Q: A tyrosine on one of the target's helices sits at the heart of this site, with a histidine and several arginines around it. The target is a helix-turn-helix domain-containing protein from Pseudomonadota, and the binder is a nanobody.

Target: MSVLGHLARNVRDRRQQQGWSQEGLAEHAGLHRTYVSGIEREKRNPTVTVVERLAGALETRPCCLLCPCAPRDEPRSCACAASNEAS

Starting nanobody: EVQLVESGGGLVQAGGSLRLSCAASGSISSILMMGWYRQAPGKQRVVVASIFGGVDTEYSNSVKGRFTISRDNAKNTVYLQMNSLKPEDTAVYYCWLMDYSEREYWGQGTQVTVSS

The two are predicted to dock like this:
């Protein structure tokens, strides 16, 4: 899975954990719903500053959006460098 | 490189209307989407309206039904028609653009003041 695939999954999972539609995330991040949909479908290659804006809206850090971690089941700190995804 | 110039701001009474314009100069083929943000005193800059691909419009809930975004592709200009203005619409309004490299550009801002 590419870094765009990790981004797409992490954005979708964290958005769903917040109970937000793509339109809801787009409003919080100051983006368009079609652009957010494109990110989740791997149709976009956002800049690091856009990733930072998404992370801010989702109340997480940019590294947590780019990592291979899958926080779908519950929120936790980003620990991709420590291999905590297996714990 | 893209440069954005806003115009059309000013003072208006509640219930009135204003039309903001933002002219983009530079490479026209690189524009992915355009939009308008606003920043009230002491608050964060937030999106008001955006247009993706020239036709796909979106609005924040606070302005739906009152504001209309449109784009004139021939002039590389985006507009924000603001109707039924309220004092809470008072802010600096910024034009915003994302190019096909997904880089963002901002205008200098234009003040909109809505008095009662």
């Amino acid at each position: 899975m590419s870094v765009l695939g990790h981004l797409a999954r992490n954005v979708r999972d964290r958005r769903q954990q917040q109970g937000w539609s793509q339109e809801g995330l787009a409003e919080h991040a100051g983006l368009h719903r079609t652009y957010v949909s494109g990110i989740e479908r791997e149709k976009r290659n956002p800049t690091v500053t856009v990733v930072e804006r998404l992370a801010g809206a989702l109340e997480t850090r940019p590294c947590c959006l780019l990592c291979p971690c899958a926080p779908r089941d519950e929120p936790r700190s980003c620990a991709c460098a420590a291999s905590n995804e297996a714990s | 490189e893209v440069q954005l110039v806003e115009s059309g701001g000013g003072l208006v009474q509640a219930g009135g209307s204003l039309r903001l314009s933002c002219a983009a100069s530079g490479s026209i083929s690189s524009i992915l989407m355009m939009g308008w943000y606003r920043q009230a005193p002491g608050k964060q800059r937030v999106v008001v309206a955006s247009i993706f691909g020239g036709v796909d419009t979106e609005y924040s809930n606070s302005v739906k039904g009152r504001f209309t975004i449109s784009r004139d592709n021939a002039k590389n200009t985006v507009y924000l028609q603001m109707n039924s203005l309220k004092p809470e619409d008072t802010a600096v309004y910024y034009c915003w653009l994302m190019d096909y490299s997904e880089r963002e550009y901002w205008g200098q801002g234009t003040q909109v003041t809505v008095s009662s």

How should I read the answers?

A: All structures and binding effects here come from prediction, not measurement. Numbering runs sequentially along each chain, without an antibody scheme. Swaps are always in the nanobody, and the residues they contact are the target's. Each round is compared with the reference, the best design so far.

Q: The first round is F52L+E102Q. In CDR2, F52 rests against the target's H32, T34 and Y35. In CDR3, E102 hydrogen-bonds to Y35 and the N45 backbone and touches R44. What happens?

A: The pair is expected to hurt. No reliable pose emerges, and either the lost ring or the lost charge could be responsible.

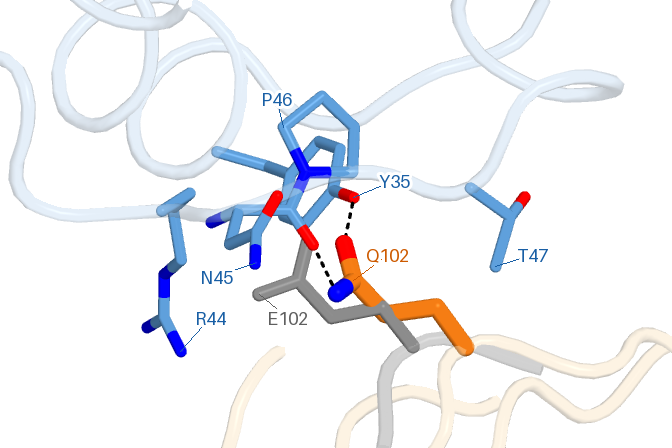
E102Q near the target's Y35, R44 and N45, with the old side chain gray, the new one orange and target residues blue. Only one of the repeated predictions is pictured each time, with dashes for its possible hydrogen bonds; the text goes by what most predictions agree on, which may be fewer bonds.

Q: What about M98L+S101Y+E104D, all in CDR3? M98 leans on Y35, S101 grazes T47, and E104 forms a salt bridge with R53.

A: Predicted affinity falls sharply, and the nanobody's placement is uncertain. A shorter acid may struggle to reach R53, though the other swaps could matter as much.

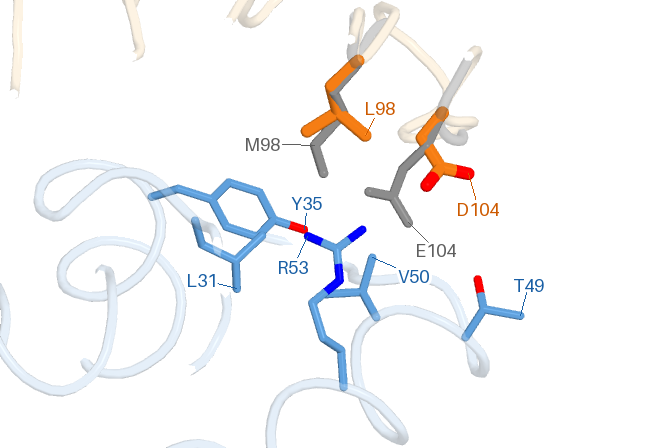
E104D and M98L overlaid on the reference pose, with the target's Y35 and R53.

Q: Next is F52L+D56N+S101N. Besides the contacts of F52 and S101, this involves D56 in CDR2, which pairs with R33 and hydrogen-bonds to H32 and T34.

A: Predicted binding is reduced, with no dependable pose. F52L recurs from the first round, casting suspicion on the leucine without isolating it.

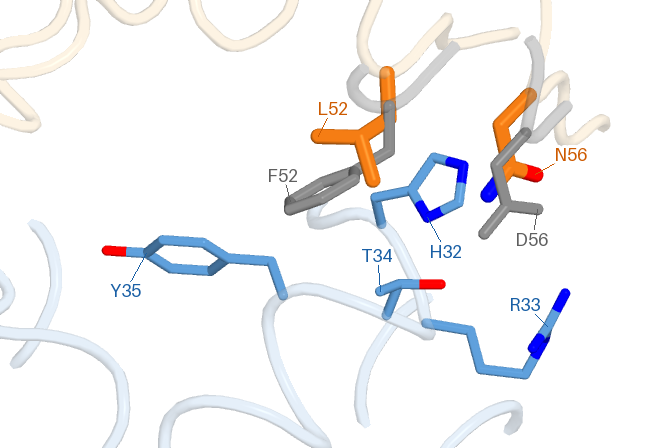
D56N and F52L beside the target's H32, R33, T34 and Y35.

Q: And L32R+D56E? L32, in CDR1, lies against Y35 and R44, while D56 holds R33.

A: This is computed to be strongly unfavorable. The new contacts are unresolved, but an arginine beside the target's R44 plausibly brings repulsion, and a longer acid may fit poorly.

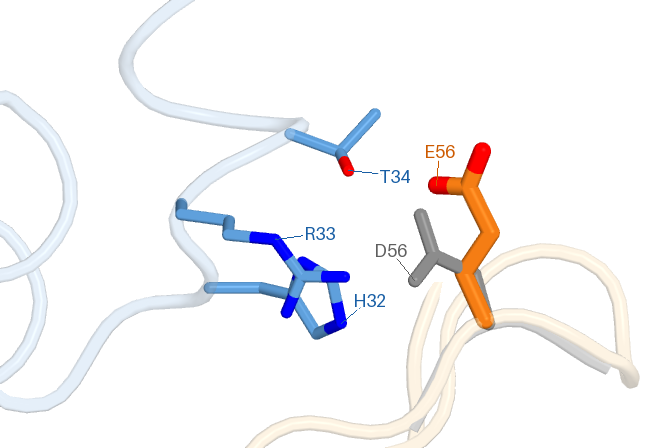
D56E overlaid on the reference pose, with the target's H32, R33 and T34.

Q: How does E102N fare alone, replacing the glutamate that meets Y35, R44 and N45?

A: It is predicted to diminish binding greatly, leaving no trustworthy pose. Asparagine is both shorter and neutral, so reach or charge could explain it.

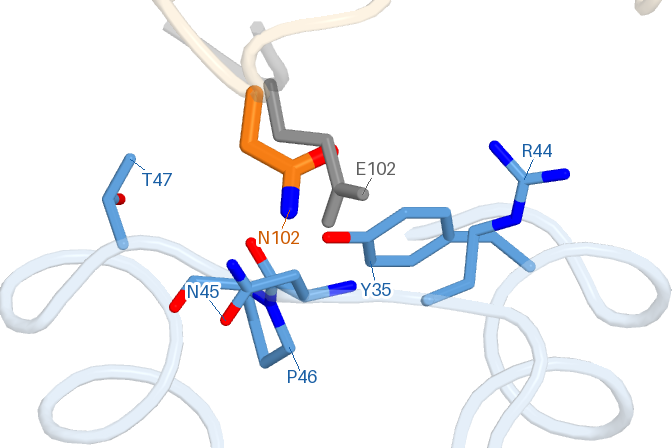
E102N overlaid on the reference pose, near the target's Y35, R44 and N45.

Q: Consider L32F+W96Y+E102R. L32 and E102 both touch Y35 and R44, and W96 in CDR3 brushes L31 and R53.

A: Predicted affinity drops steeply, and the complex is poorly defined. A positive charge facing R44 is one likely cause, although the aromatic swaps may contribute.

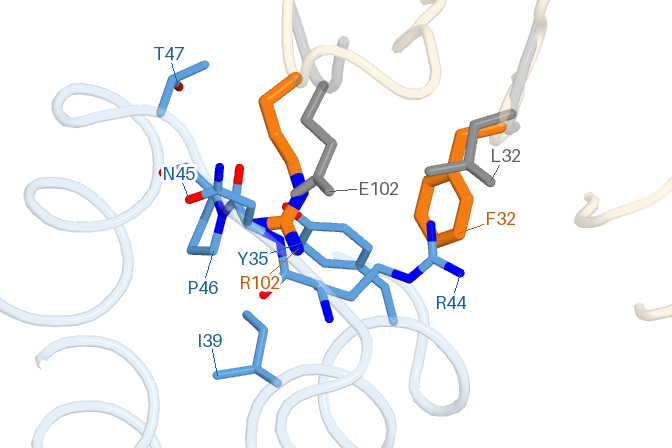
E102R and L32F overlaid on the reference pose, around the target's Y35 and R44.

Q: What does E58Y do? E58, in CDR2, touches H32 and engages R33 by a salt bridge and a backbone hydrogen bond, while lying near the like-charged E23.

A: It is expected to hurt. With no convincing pose, one can only infer that a bulky ring substitutes poorly for those polar contacts.

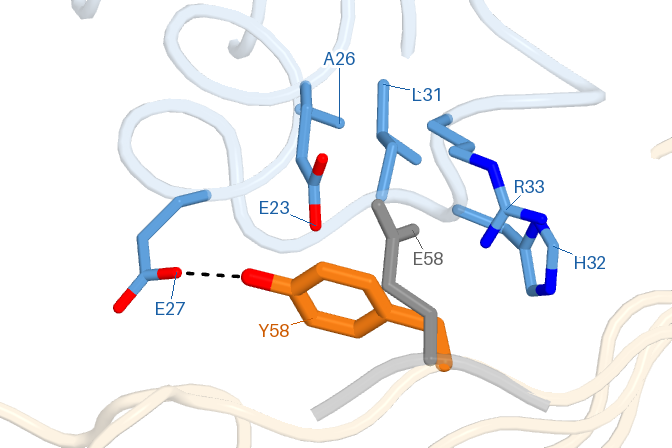
E58Y among the target's E23, H32 and R33.

Q: Staying in CDR2, take S50G+E58D+Y59F. S50 skims H32, E58 grips R33, and Y59 has no lasting contact.

A: Predicted binding is much reduced, and no arrangement is credible. Aspartate may be too short, or glycine may loosen the strand.

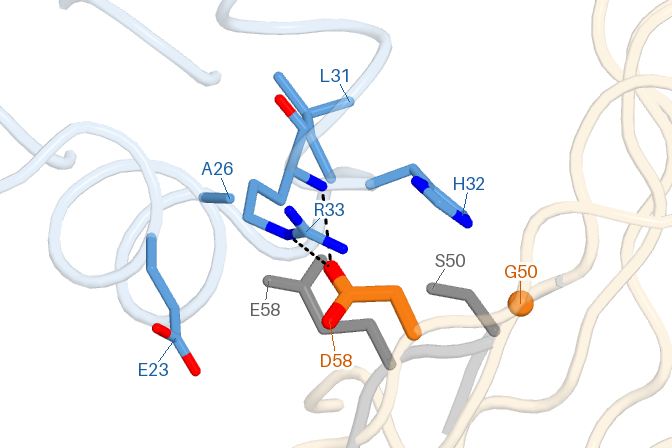
E58D and S50G near the target's E23, H32 and R33.

Q: And L32H+S50Q+F52N? L32 and F52 both lie on Y35, and S50 just reaches the target's H32.

A: The set is computed to be highly unfavorable. The pose is unsettled, but making these hydrophobic side chains polar probably weakens packing around Y35.

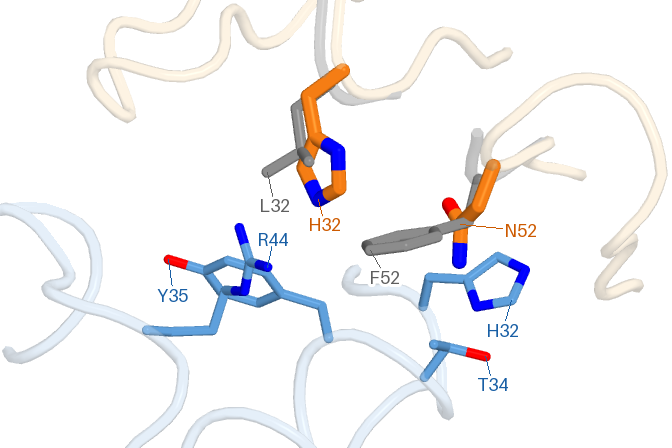
F52N and L32H overlaid on the reference pose, with the target's H32, Y35 and R44.

Q: What about E58Q, at the glutamate between R33 and E23?

A: It is predicted to boost binding and becomes the reference. Q58 hydrogen-bonds to the R33 side chain and the backbones of L31 and R33, and still touches H32. Glutamine gives up the salt bridge but probably gains by shedding the repulsion from E23. It also keeps glutamate's length and shape, unlike aspartate or tyrosine.

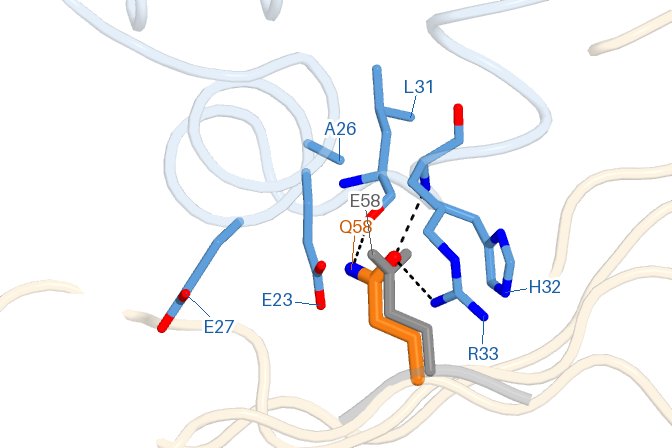
E58Q with the target's E23, L31, H32 and R33.

Q: On that background comes F52Y+E102D. F52 covers H32, T34 and Y35, and E102 bonds to Y35 and the N45 backbone.

A: Predicted affinity rises, and both swaps are carried forward. Y52 keeps the ring's contacts. D102 retains the Y35 hydrogen bond, trades N45 for packing on P46, and forms a salt bridge with R44, to which the nanobody's Y100 backbone now also bonds. The contrast with the similarly sized asparagine suggests that charge matters at 102, though F52Y may share the credit.

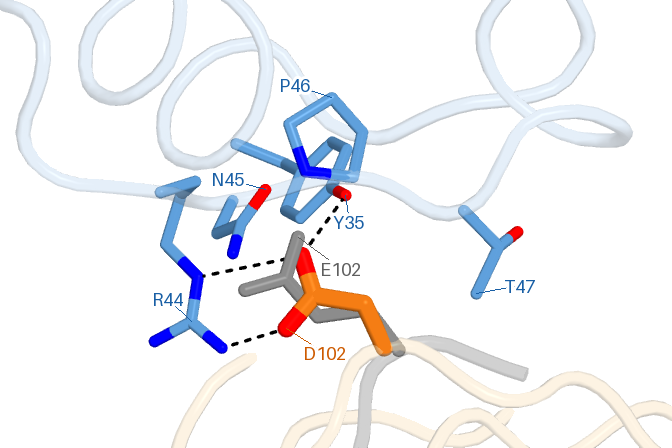
E102D beside the target's Y35, R44, N45 and P46.

Q: Next is I51L+Y52R+D56E. I51 lightly touches H32, Y52 spans H32, T34 and Y35, and D56 engages H32, R33 and T34.

A: The combination is expected to hurt badly. L51 changes little. R52 bonds to T34 but leaves Y35 and brings its charge near R44. E56 loses the R33 salt bridge and T34 hydrogen bond, and the nanobody's Q58 releases the R33 side chain. Added packing of its M33 on H32 apparently cannot compensate.

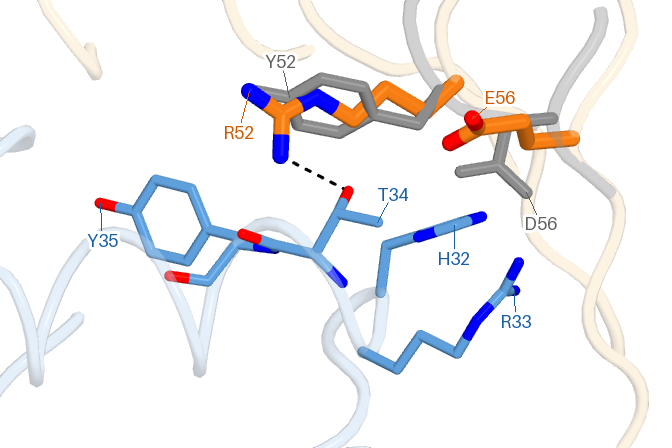
Y52R and D56E against the target's H32, R33, T34 and Y35.

Q: How about S50P+D102E+E104G? S50 brushes L31 and H32, D102 holds Y35 and R44, and E104 touches V50 and pairs with R53.

A: Predicted affinity falls a long way, with no clear pose. Glycine cannot bridge to R53, proline may distort the strand, and position 102 reverts, so the causes are entangled.

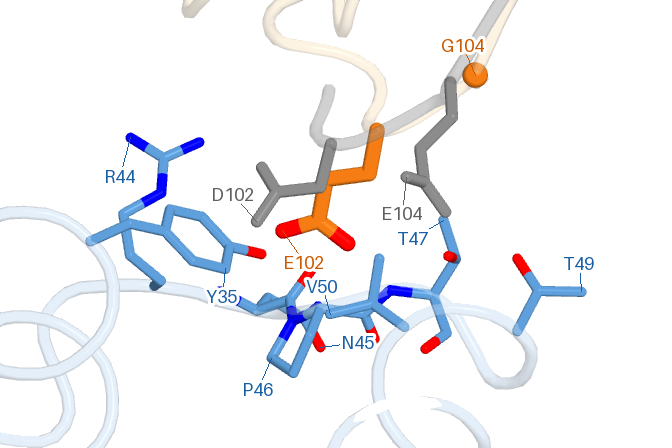
D102E and E104G overlaid on the reference pose, with the target's Y35, R44 and V50.

Q: And L32M+Y52I? Both current residues touch Y35, with L32 also meeting R44 and Y52 meeting H32 and T34.

A: Predicted binding is reduced. M32 preserves leucine's contacts, but I52 no longer reaches Y35. Again the nanobody's M33 picks up H32 while Q58 loses its bond to the R33 side chain. This suggests that an aromatic ring at 52 helps seat CDR2.

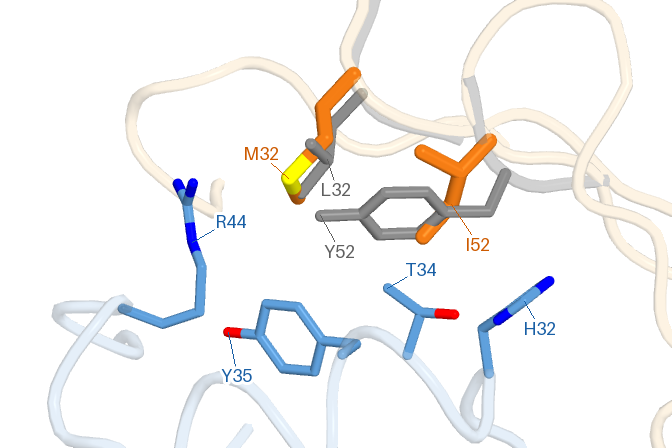
Y52I and L32M near the target's H32, T34, Y35 and R44.

Q: What happens with D56N alone, at the aspartate that contacts H32, R33 and T34?

A: Predicted binding is essentially unchanged, and the reference keeps D56. N56 replaces the R33 salt bridge with a hydrogen bond and retains H32 and T34. Size and hydrogen bonding seem more important here than charge, which fits the contacts that the longer glutamate loses.

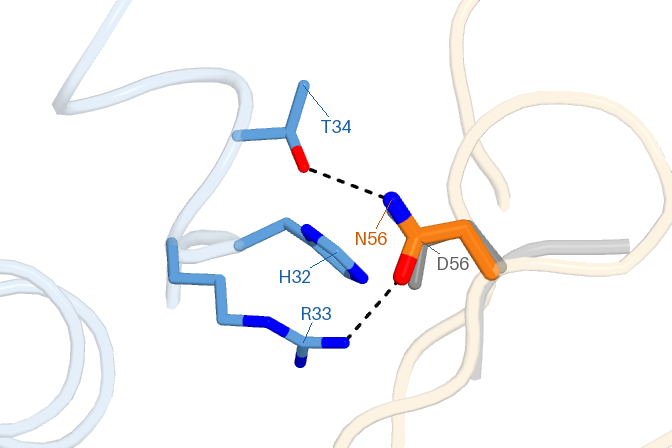
D56N with the target's H32, R33 and T34.

Q: Take T57S+Q58R+Y100F. The T57 backbone bonds to R33, Q58 bonds to L31 and R33, and the Y100 backbone bonds to R44.

A: These are computed to be very unfavorable. F100 keeps its bond, but S57 loses steady contact. R58 gains a salt bridge with E23 while sitting near the like-charged R33, and the nanobody's D56 loses its bridge to that arginine. Disrupting the network around R33 likely outweighs the gain.

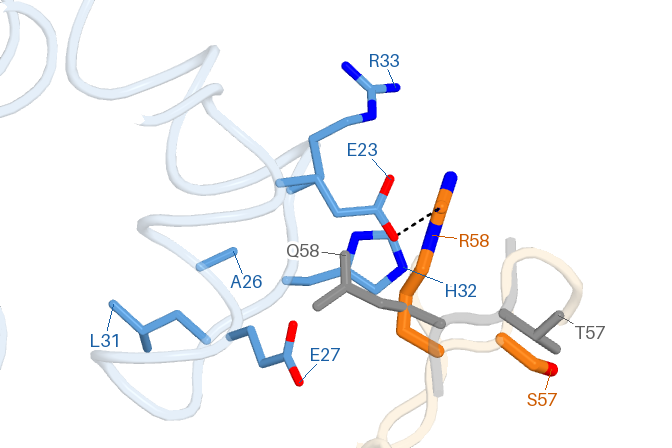
Q58R and T57S near the target's E23, H32 and R33.

Q: What does L32G do, at the leucine against Y35 and R44?

A: It is predicted to diminish binding severely, and no firm pose remains. Glycine removes the packing side chain and may also make CDR1 more flexible.

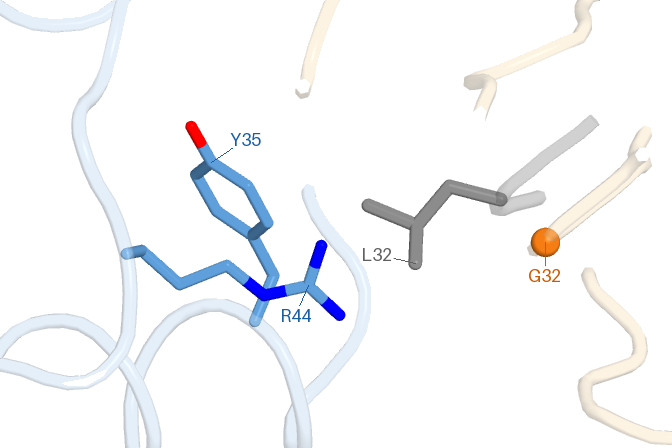
L32G overlaid on the reference pose, with the target's Y35 and R44.

Q: And G53N+Y100K+R103Y? G53, in CDR2, has no persistent contact, the Y100 backbone bonds to R44, and R103 grazes T47.

A: Together they are expected to help, and all are kept. Y103 packs against T47, K100 maintains the backbone bond, and N53 stays off the target, while the nanobody's E104 loses its contact with V50. The packing on T47 may contribute, but no swap is isolated and the contacts explain the gain only partly.

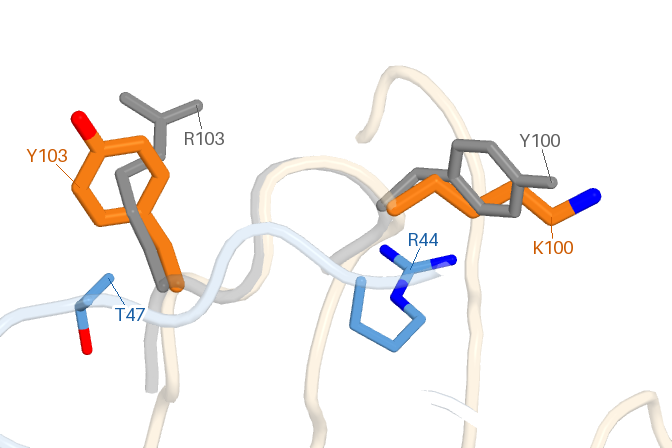
Y100K and R103Y beside the target's R44 and T47.

Q: Which design comes out best overall?

A: That one, carrying F52Y+G53N+E58Q+Y100K+E102D+R103Y. Its predicted binding is far better than the start's, and its modelled interface is moderately confident.

Final nanobody: EVQLVESGGGLVQAGGSLRLSCAASGSISSILMMGWYRQAPGKQRVVVASIYNGVDTQYSNSVKGRFTISRDNAKNTVYLQMNSLKPEDTAVYYCWLMDKSDYEYWGQGTQVTVSS

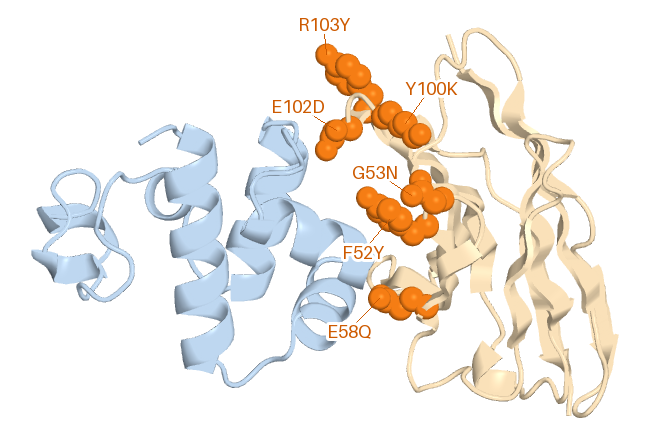
The final complex, with the target pale blue, the nanobody pale orange and side chains that differ from the start as orange spheres.

Q: So what does this target want from a binder?

A: The predictions favor hydrophobic cover for its Y35, supplied by the nanobody's L32, M33, M98 and an aromatic ring at 52. Around the target's H32, R33 and T34, they favor a short hydrogen-bonding residue at 56, either aspartate or asparagine, the backbone bond from 57, and neutral glutamine at 58, where either charge has a like-charged neighbor.

In CDR3, the favored design has acids facing the target's arginines, D102 toward R44 and E104 toward R53, with Y103 against T47. The nanobody's framework residues Y37 and V47 also meet the target's G30, though neither is varied.

The predictions argue against glycine at 32, asparagine at 102 and tyrosine at 58. With less certainty, since those swaps come in groups, they also discourage losing the ring at 52, lengthening 56, shortening 104, or pointing positive side chains at the target's R33 or R44.